# Fitting a nanobody to the protease Prp

A cysteine at the start of a helix is the landmark of this site on Prp, a ribosomal processing cysteine protease from Entomoplasmatales. A histidine-bearing loop lies nearby, and farther along the helix a phenylalanine faces the binder, a nanobody.

Target sequence: MIKVKVKHESELIIQVEISGHAESGPYGQDLVCAAVSGITFGALNALDIHFSKDIDLEVLENKVIIKNKNLENQSLQTMLEMLKIQLSTIQSQYKQFIEIMEVY

Starting nanobody: QVQLVESGGGLVQPGGSLRLSCAASGFSSKFYMDTWVRQAPGKGPEWIATIFTDLFEFYADSTKGRFTISRDNAKNTLYLQMTSLKPEDTALYYCARENVLRHTSGGLDYRGPGTQVTVSS

In silico complex, binder last:
């Protein structure tokens, strides 16, 4: 199961954590694994390309962390919201494979 | 100065098991897509499995359920656990690595020289 934690401060996204484990397999697991990894990989690339000065990307054991270092960058907020929305879209159809928790 | 070196190949009976290792050195990031590929004599390369940021694992249909990819970030080592080996699994197995972040990438795929696996009755 993939777990996503979205941390907020004053209604703004300050951190996104993606953790757990997913592998391709039966019962639609191939589709979920491909979708979530594609969303995650694409977002990491876009954030690194366009917001490298305003974010920190960290890899820990079974966890990727995206830290927002500039809460005044509205374009960065929009991209982080897009990441959240894309993951929520997958979750709505595959609740057993991905869990999203928002912390305010 | 970056390097990938495979090990763990050898001769094994059908139904047997092997664990291949790919030792990585000189790499500065942990944002990698790591892949096992095999090539039998006279055939093109065949993708086996990919691991992305140790969160996501993908397997080819031909080996799904028999082969398991894993990565130990502390040892900077990629693994392929092979079970239920068949004669058609005989091939040169090699690992490849790509940095998934464009901004920090060296721009080149890296691959090792490979390790031979022979499954013979």

Nothing here has been tested in an assay: structures and effects on binding alike are a model's predictions. Residues are numbered sequentially along each chain, without an antibody numbering scheme.

At the start, the nanobody's CDR2 loop lies against target His21, Cys33 and their neighbors, CDR3 meets the helix around target Phe41 and Asn45, and CDR1 reaches an adjacent strand. Every substitution is made in the nanobody, on the best design so far, called the reference.

## 1. Phenylalanine 56 to arginine

Phe56 in CDR2 nestles among target Ile2, Ala22, Cys33, Val36 and Ser37. Replacing it with arginine is expected to reduce affinity, and the substitution is dropped. The model cannot place this variant reliably, but a charged group probably suits such nonpolar surroundings poorly.

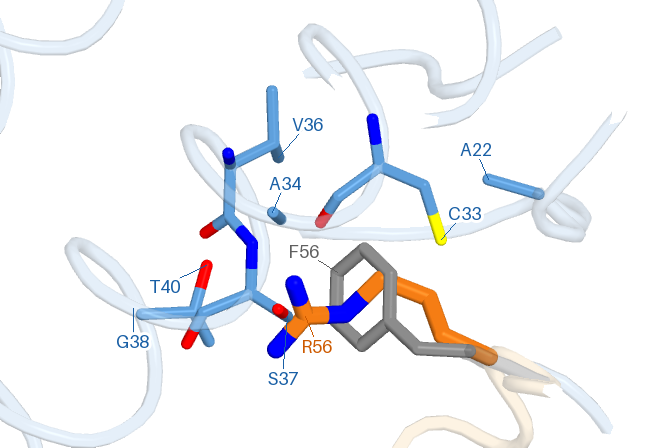
Phenylalanine 56 to arginine, with the old side chain gray, the new one orange, and target residues including Ala22, Cys33 and Val36 blue. Throughout, dashed lines are the polar contacts of just the one model drawn; a bond that most other predictions lack is treated as absent in the text.

## 2. Substitutions at 58, 100 and 101

This variant changes phenylalanine 58 to methionine, valine 100 to isoleucine and leucine 101 to phenylalanine. Phe58 covers target Cys33, Ala34 and Ser37, Val100 meets target Phe41 and Asn45, and Leu101 touches target Leu44, Asp48 and Leu57.

The calculation strongly disfavors the combination and yields no dependable structure. All the new side chains are hydrophobic, so shape may be the problem, though no single substitution can be blamed.

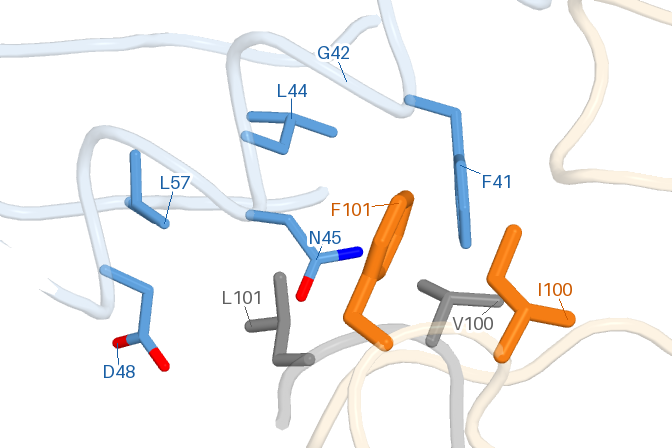
Leucine 101 to phenylalanine and valine 100 to isoleucine, beside target Phe41, Leu44 and Asn45.

## 3. Substitutions at 55, 56 and 101

Leucine 55 to valine and phenylalanine 56 to glutamine accompany leucine 101 to phenylalanine. Leu55 rests against target Ile18, Ser19, Asn62 and Val64, while the other two lie along the helix.

The variant is far less likely to bind, by the model, and its placement is uncertain. Lost hydrophobic bulk in CDR2 could contribute, as could crowding at 101.

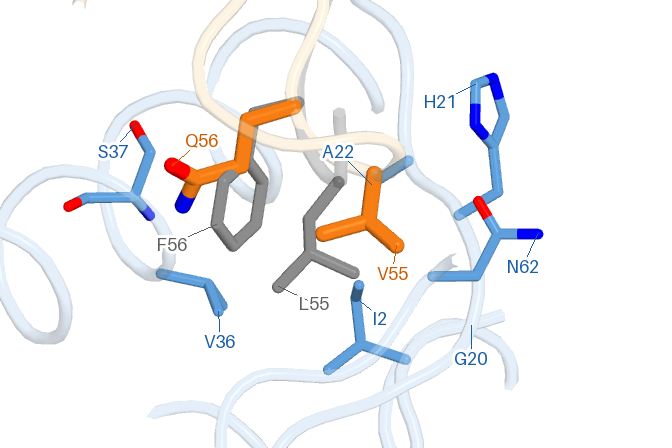
Leucine 55 to valine and phenylalanine 56 to glutamine, near target Ala22, Val36 and Asn62.

## 4. Leucine 55 to methionine

Here Leu55 changes alone. Besides its side-chain contacts, it has a backbone hydrogen bond to target Ala22.

The modelled interface improves, and Met55 enters the reference. It keeps that bond and the contacts with target Ile18, Ser19 and Asn62, while trading Val64 for Lys63. A flexible, unbranched chain may follow this surface more comfortably.

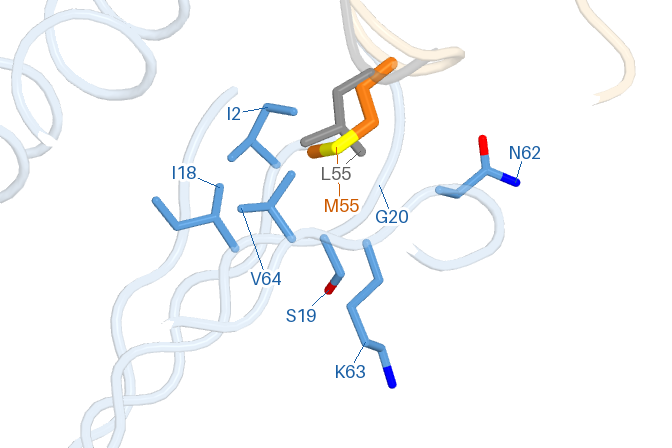
Leucine 55 to methionine, among target Ile18, Ser19, Asn62, Lys63 and Val64.

## 5. Aspartate 54 to phenylalanine

Asp54 hydrogen-bonds to the backbone of target Asn62, but also sits near the like charge of target Glu61.

With phenylalanine here, the nanobody is expected to be a weaker binder, so aspartate stays. The ring touches target Val59, Glu61, Asn62 and Lys63, while the binder's Met55 loses its hold on the last two. The added bulk seems to gain contacts at its neighbor's expense.

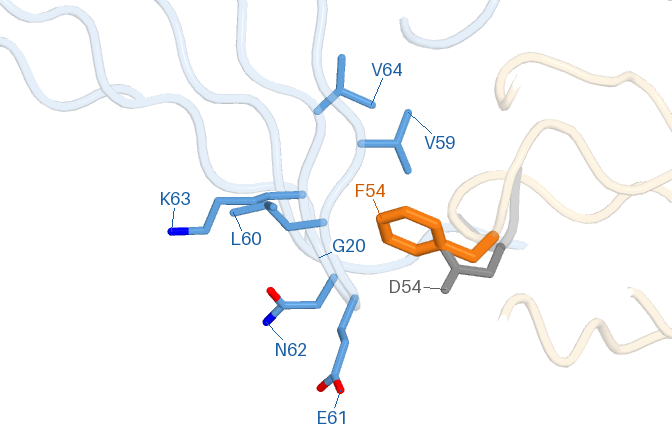
Aspartate 54 to phenylalanine, beside target Val59, Glu61, Asn62 and Lys63.

## 6. Substitutions at 52, 54 and 101

The changes are phenylalanine 52 to glutamate, aspartate 54 to asparagine and leucine 101 to serine. In the reference, Phe52 leans on target Ser37 and Phe41, Asp54 on target Asn62, and Leu101 on target Leu44 and Asn45.

Together they are expected to reduce affinity sharply, and no trustworthy complex emerges. Stripping hydrophobic cover from the helix is a plausible cause.

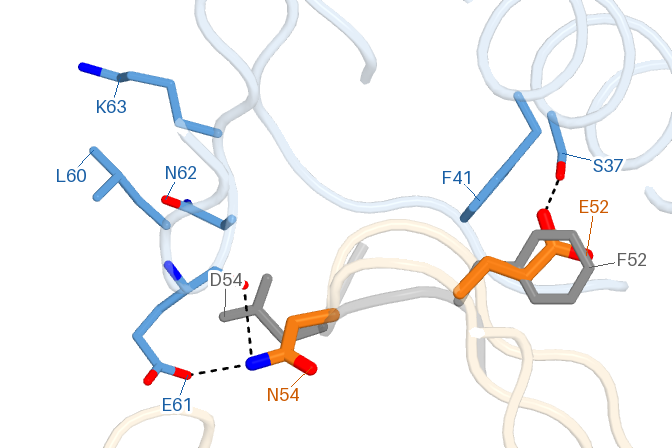
Aspartate 54 to asparagine and phenylalanine 52 to glutamate, with target Ser37, Phe41, Glu61 and Asn62.

## 7. Substitutions at 52, 59 and 101

Next come phenylalanine 52 to arginine, tyrosine 59 to proline and leucine 101 to asparagine. Phe52 and Leu101 contact the helix, and the Tyr59 backbone hydrogen-bonds to target Ser24.

This set is heavily disfavored by the calculation, leaving its contacts unresolved. Polar groups again replace hydrophobic ones, and proline constrains the backbone and lacks an amide hydrogen. Any of these could matter.

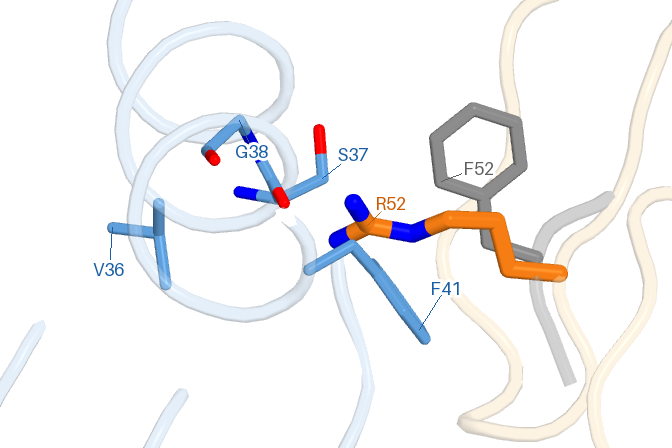
Phenylalanine 52 to arginine, near target Ser37 and Phe41.

## 8. Phenylalanine 58 to aspartate

In the current reference, Phe58 lies over target Ser24, Cys33 and Ala34. Aspartate makes the nanobody much less likely to bind, by the model. No reliable arrangement is found, but a short, charged side chain is presumably a poor cover for this uncharged patch.

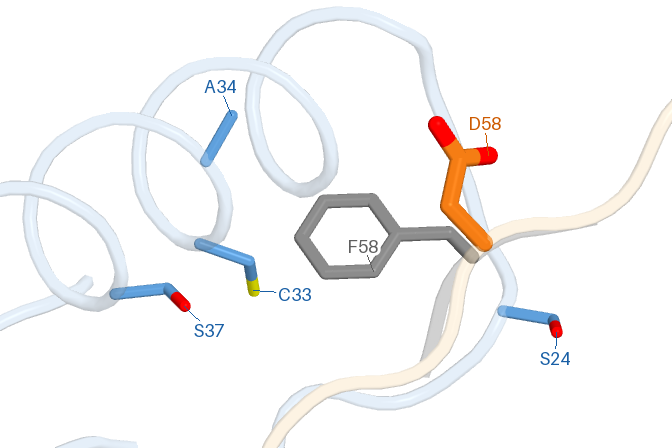
Phenylalanine 58 to aspartate, with target Ser24, Cys33, Ala34 and Ser37.

## 9. Phenylalanine 52 to serine

Phe52, the partner of target Ser37 and Phe41, now changes by itself. The result is expected to be a far weaker binder, with no settled position on the target. This isolates position 52 and suggests that its packing against target Phe41 matters, consistent with variants 6 and 7.

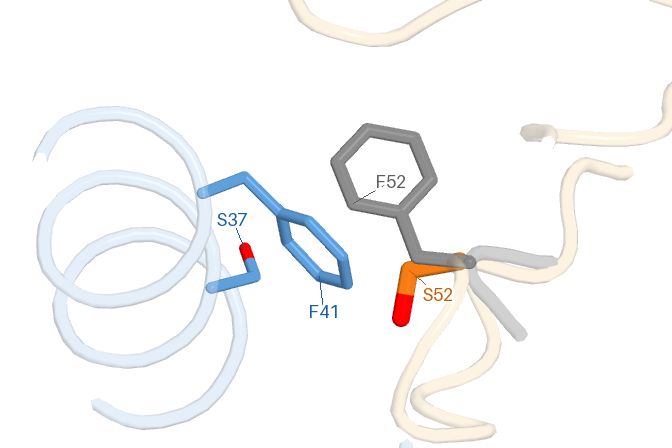
Phenylalanine 52 to serine, opposite target Ser37 and Phe41.

## 10. Substitutions at 54, 56 and 57

This variant combines aspartate 54 to glutamate, phenylalanine 56 to leucine and glutamate 57 to aspartate. Asp54 adjoins target Glu61 and Asn62, Phe56 sits between target Ala22 and the helix, and Glu57 touches target His21 and Glu23.

The modelled interface deteriorates severely, and the new contacts cannot be read with confidence. Each swap looks conservative, which suggests that length and shape count as well as chemical class.

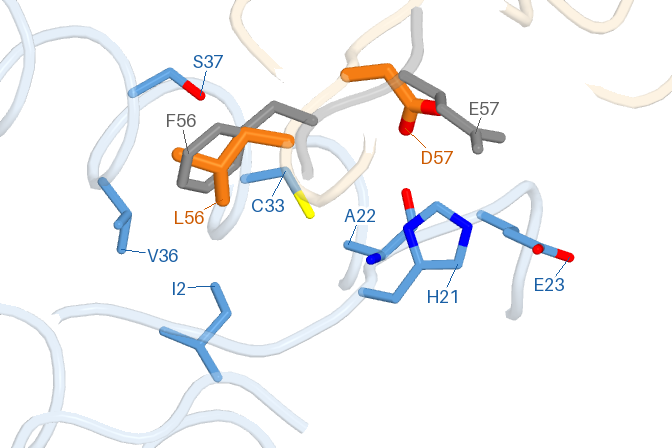
Phenylalanine 56 to leucine and glutamate 57 to aspartate, near target His21, Glu23, Cys33 and Val36.

## 11. Glutamate 57 to isoleucine

Glu57 hydrogen-bonds to target His21 and lies close to the negative charge of target Glu23. Its backbone pairs with target Ala22 and Ser24.

Isoleucine is expected to enhance affinity and joins Met55 in the reference. It preserves the backbone pairing and still touches target His21 and Glu23. Relief from charge repulsion may outweigh the lost hydrogen bond, although contacts also shift elsewhere, with binder Met33 now reaching target Phe41.

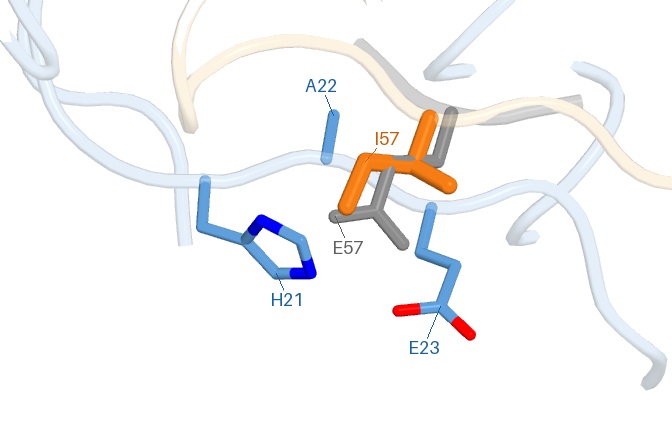
Glutamate 57 to isoleucine, beside target His21, Ala22 and Glu23.

## 12. Substitutions at 57, 100 and 103

Isoleucine 57 to lysine comes with valine 100 to methionine and histidine 103 to threonine. Ile57 touches target His21 and Glu23, Val100 meets target Phe41 and Asn45, and His103 rests on target Ile49.

The calculation strongly disfavors this variant. Lys57 loses contact with target His21, Met100 lacks the backbone bond to target Asn45, and Thr103 finds no lasting partner. These losses may add up, but their shares are unknown.

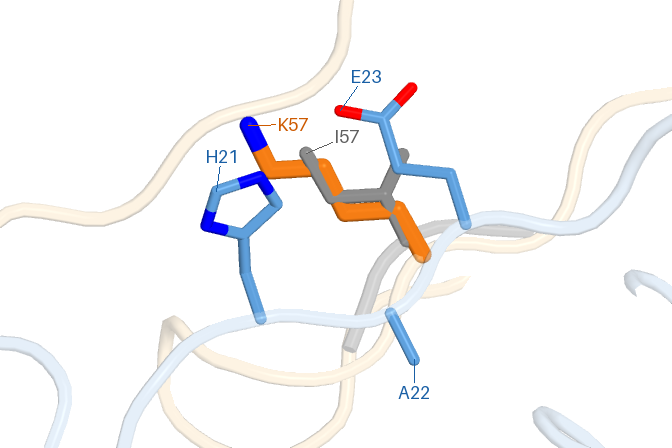
Isoleucine 57 to lysine, with target His21, Ala22 and Glu23.

## 13. Aspartate 54 to serine

Asp54 now makes backbone hydrogen bonds to target His21 and Glu61, with its charge still near that glutamate.

Serine is expected to leave affinity about the same, so the reference stands. It keeps those bonds, removes the charge and adds a hydrogen bond to the backbone of target Glu61. The contacts do not explain why no gain follows.

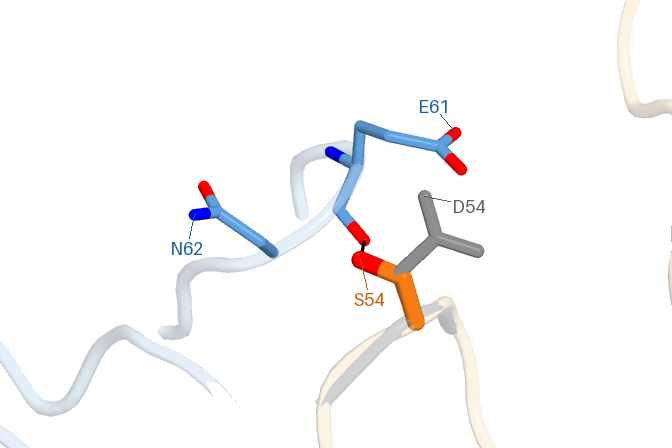
Aspartate 54 to serine, next to target Glu61 and Asn62.

## 14. Substitutions at 54, 102 and 103

Aspartate 54 to serine returns, alongside arginine 102 to isoleucine and histidine 103 to arginine. Asp54 borders target Glu61, the Arg102 backbone bonds to target Asn45, and His103 touches target Ile49.

This variant is expected to be a stronger binder, and all three substitutions are carried forward. Ile102 keeps the backbone bond and adds packing against target Asn45. Arg103 forms a salt bridge with target Asp48 and bonds to its backbone, while binder Thr104 loses its bond to that aspartate. Since serine alone is neutral, the CDR3 pair probably supplies the gain, though neither member is tested separately.

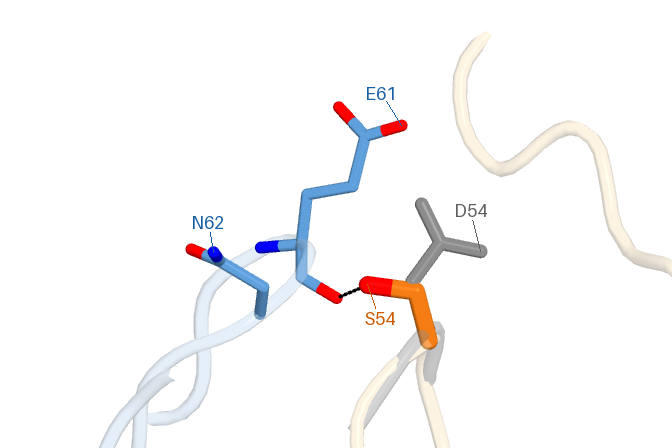
Aspartate 54 to serine, shown with target Glu61 and Asn62.

## 15. Phenylalanine 56 to threonine

Phe56 is now surrounded by target Ala22, Cys33, Val36, Ser37, Thr40 and Phe41. Threonine is expected to reduce affinity greatly, and the variant has no credible docked structure. Both long arginine and small threonine fall short here, suggesting that the pocket prefers a broad, nonpolar ring.

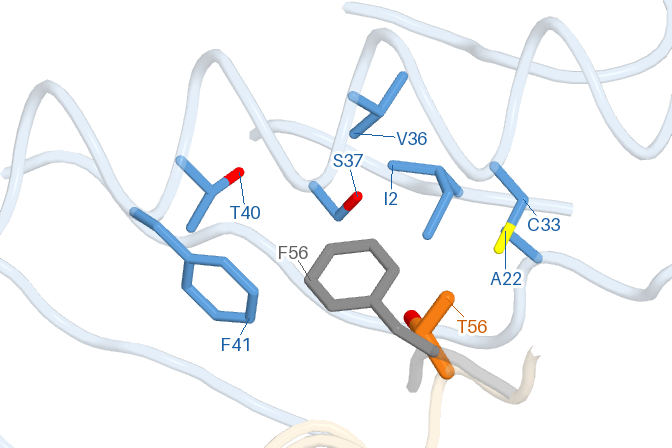
Phenylalanine 56 to threonine, among target Ala22, Cys33, Val36, Thr40 and Phe41.

## 16. Methionine 55 to histidine

Met55 lies between target Ile18 and Ser19 on one side and Asn62 and Lys63 on the other. With histidine, the nanobody is far less likely to bind, by the model, and its geometry is uncertain. A rigid, polar ring may fit badly where leucine and methionine are accommodated.

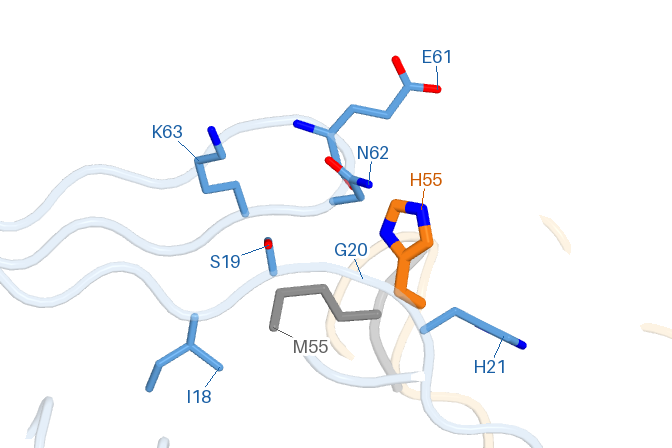
Methionine 55 to histidine, near target Ile18, Ser19, Asn62 and Lys63.

## What Prp wants from a binder

The best design is variant 14, which carries Ser54, Met55, Ile57, Ile102 and Arg103. It is expected to be a much stronger binder than the starting nanobody, and its interface is predicted with confidence.

Final sequence: QVQLVESGGGLVQPGGSLRLSCAASGFSSKFYMDTWVRQAPGKGPEWIATIFTSMFIFYADSTKGRFTISRDNAKNTLYLQMTSLKPEDTALYYCARENVLIRTSGGLDYRGPGTQVTVSS

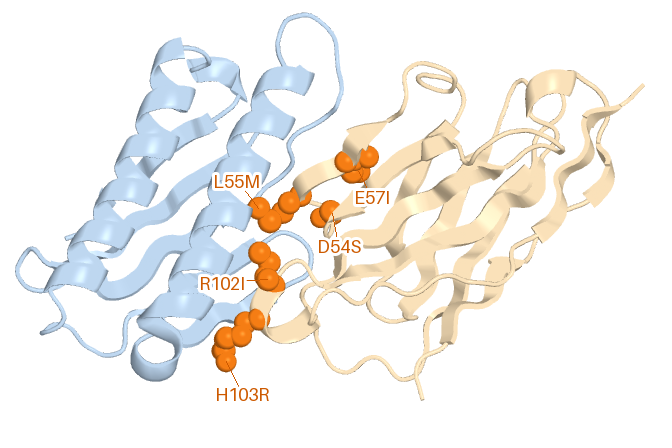
The final complex, with the target pale blue, the nanobody pale orange and side chains that differ from the start as orange spheres.

The predictions favor an aromatic core in CDR2: Phe52 against target Phe41, Phe56 between target Ala22 and the helix, and Phe58 over target Cys33. Around it they prefer flexible, nonpolar methionine at 55 and uncharged isoleucine at 57, beside target His21. Position 54 accepts a small polar residue, either aspartate or serine.

In CDR3, the favored arrangement keeps Val100 and Leu101 on target Phe41 and Leu44, preserves backbone bonds to target Asn45, and combines Ile102 with a positive Arg103 facing target Asp48. This evidence is less direct, because these positions change only in groups.

The predictions argue against charged or small polar replacements for the CDR2 phenylalanines at 52, 56 and 58, a bulky ring at 54, histidine at 55, and an acidic side chain at 57 next to target Glu23.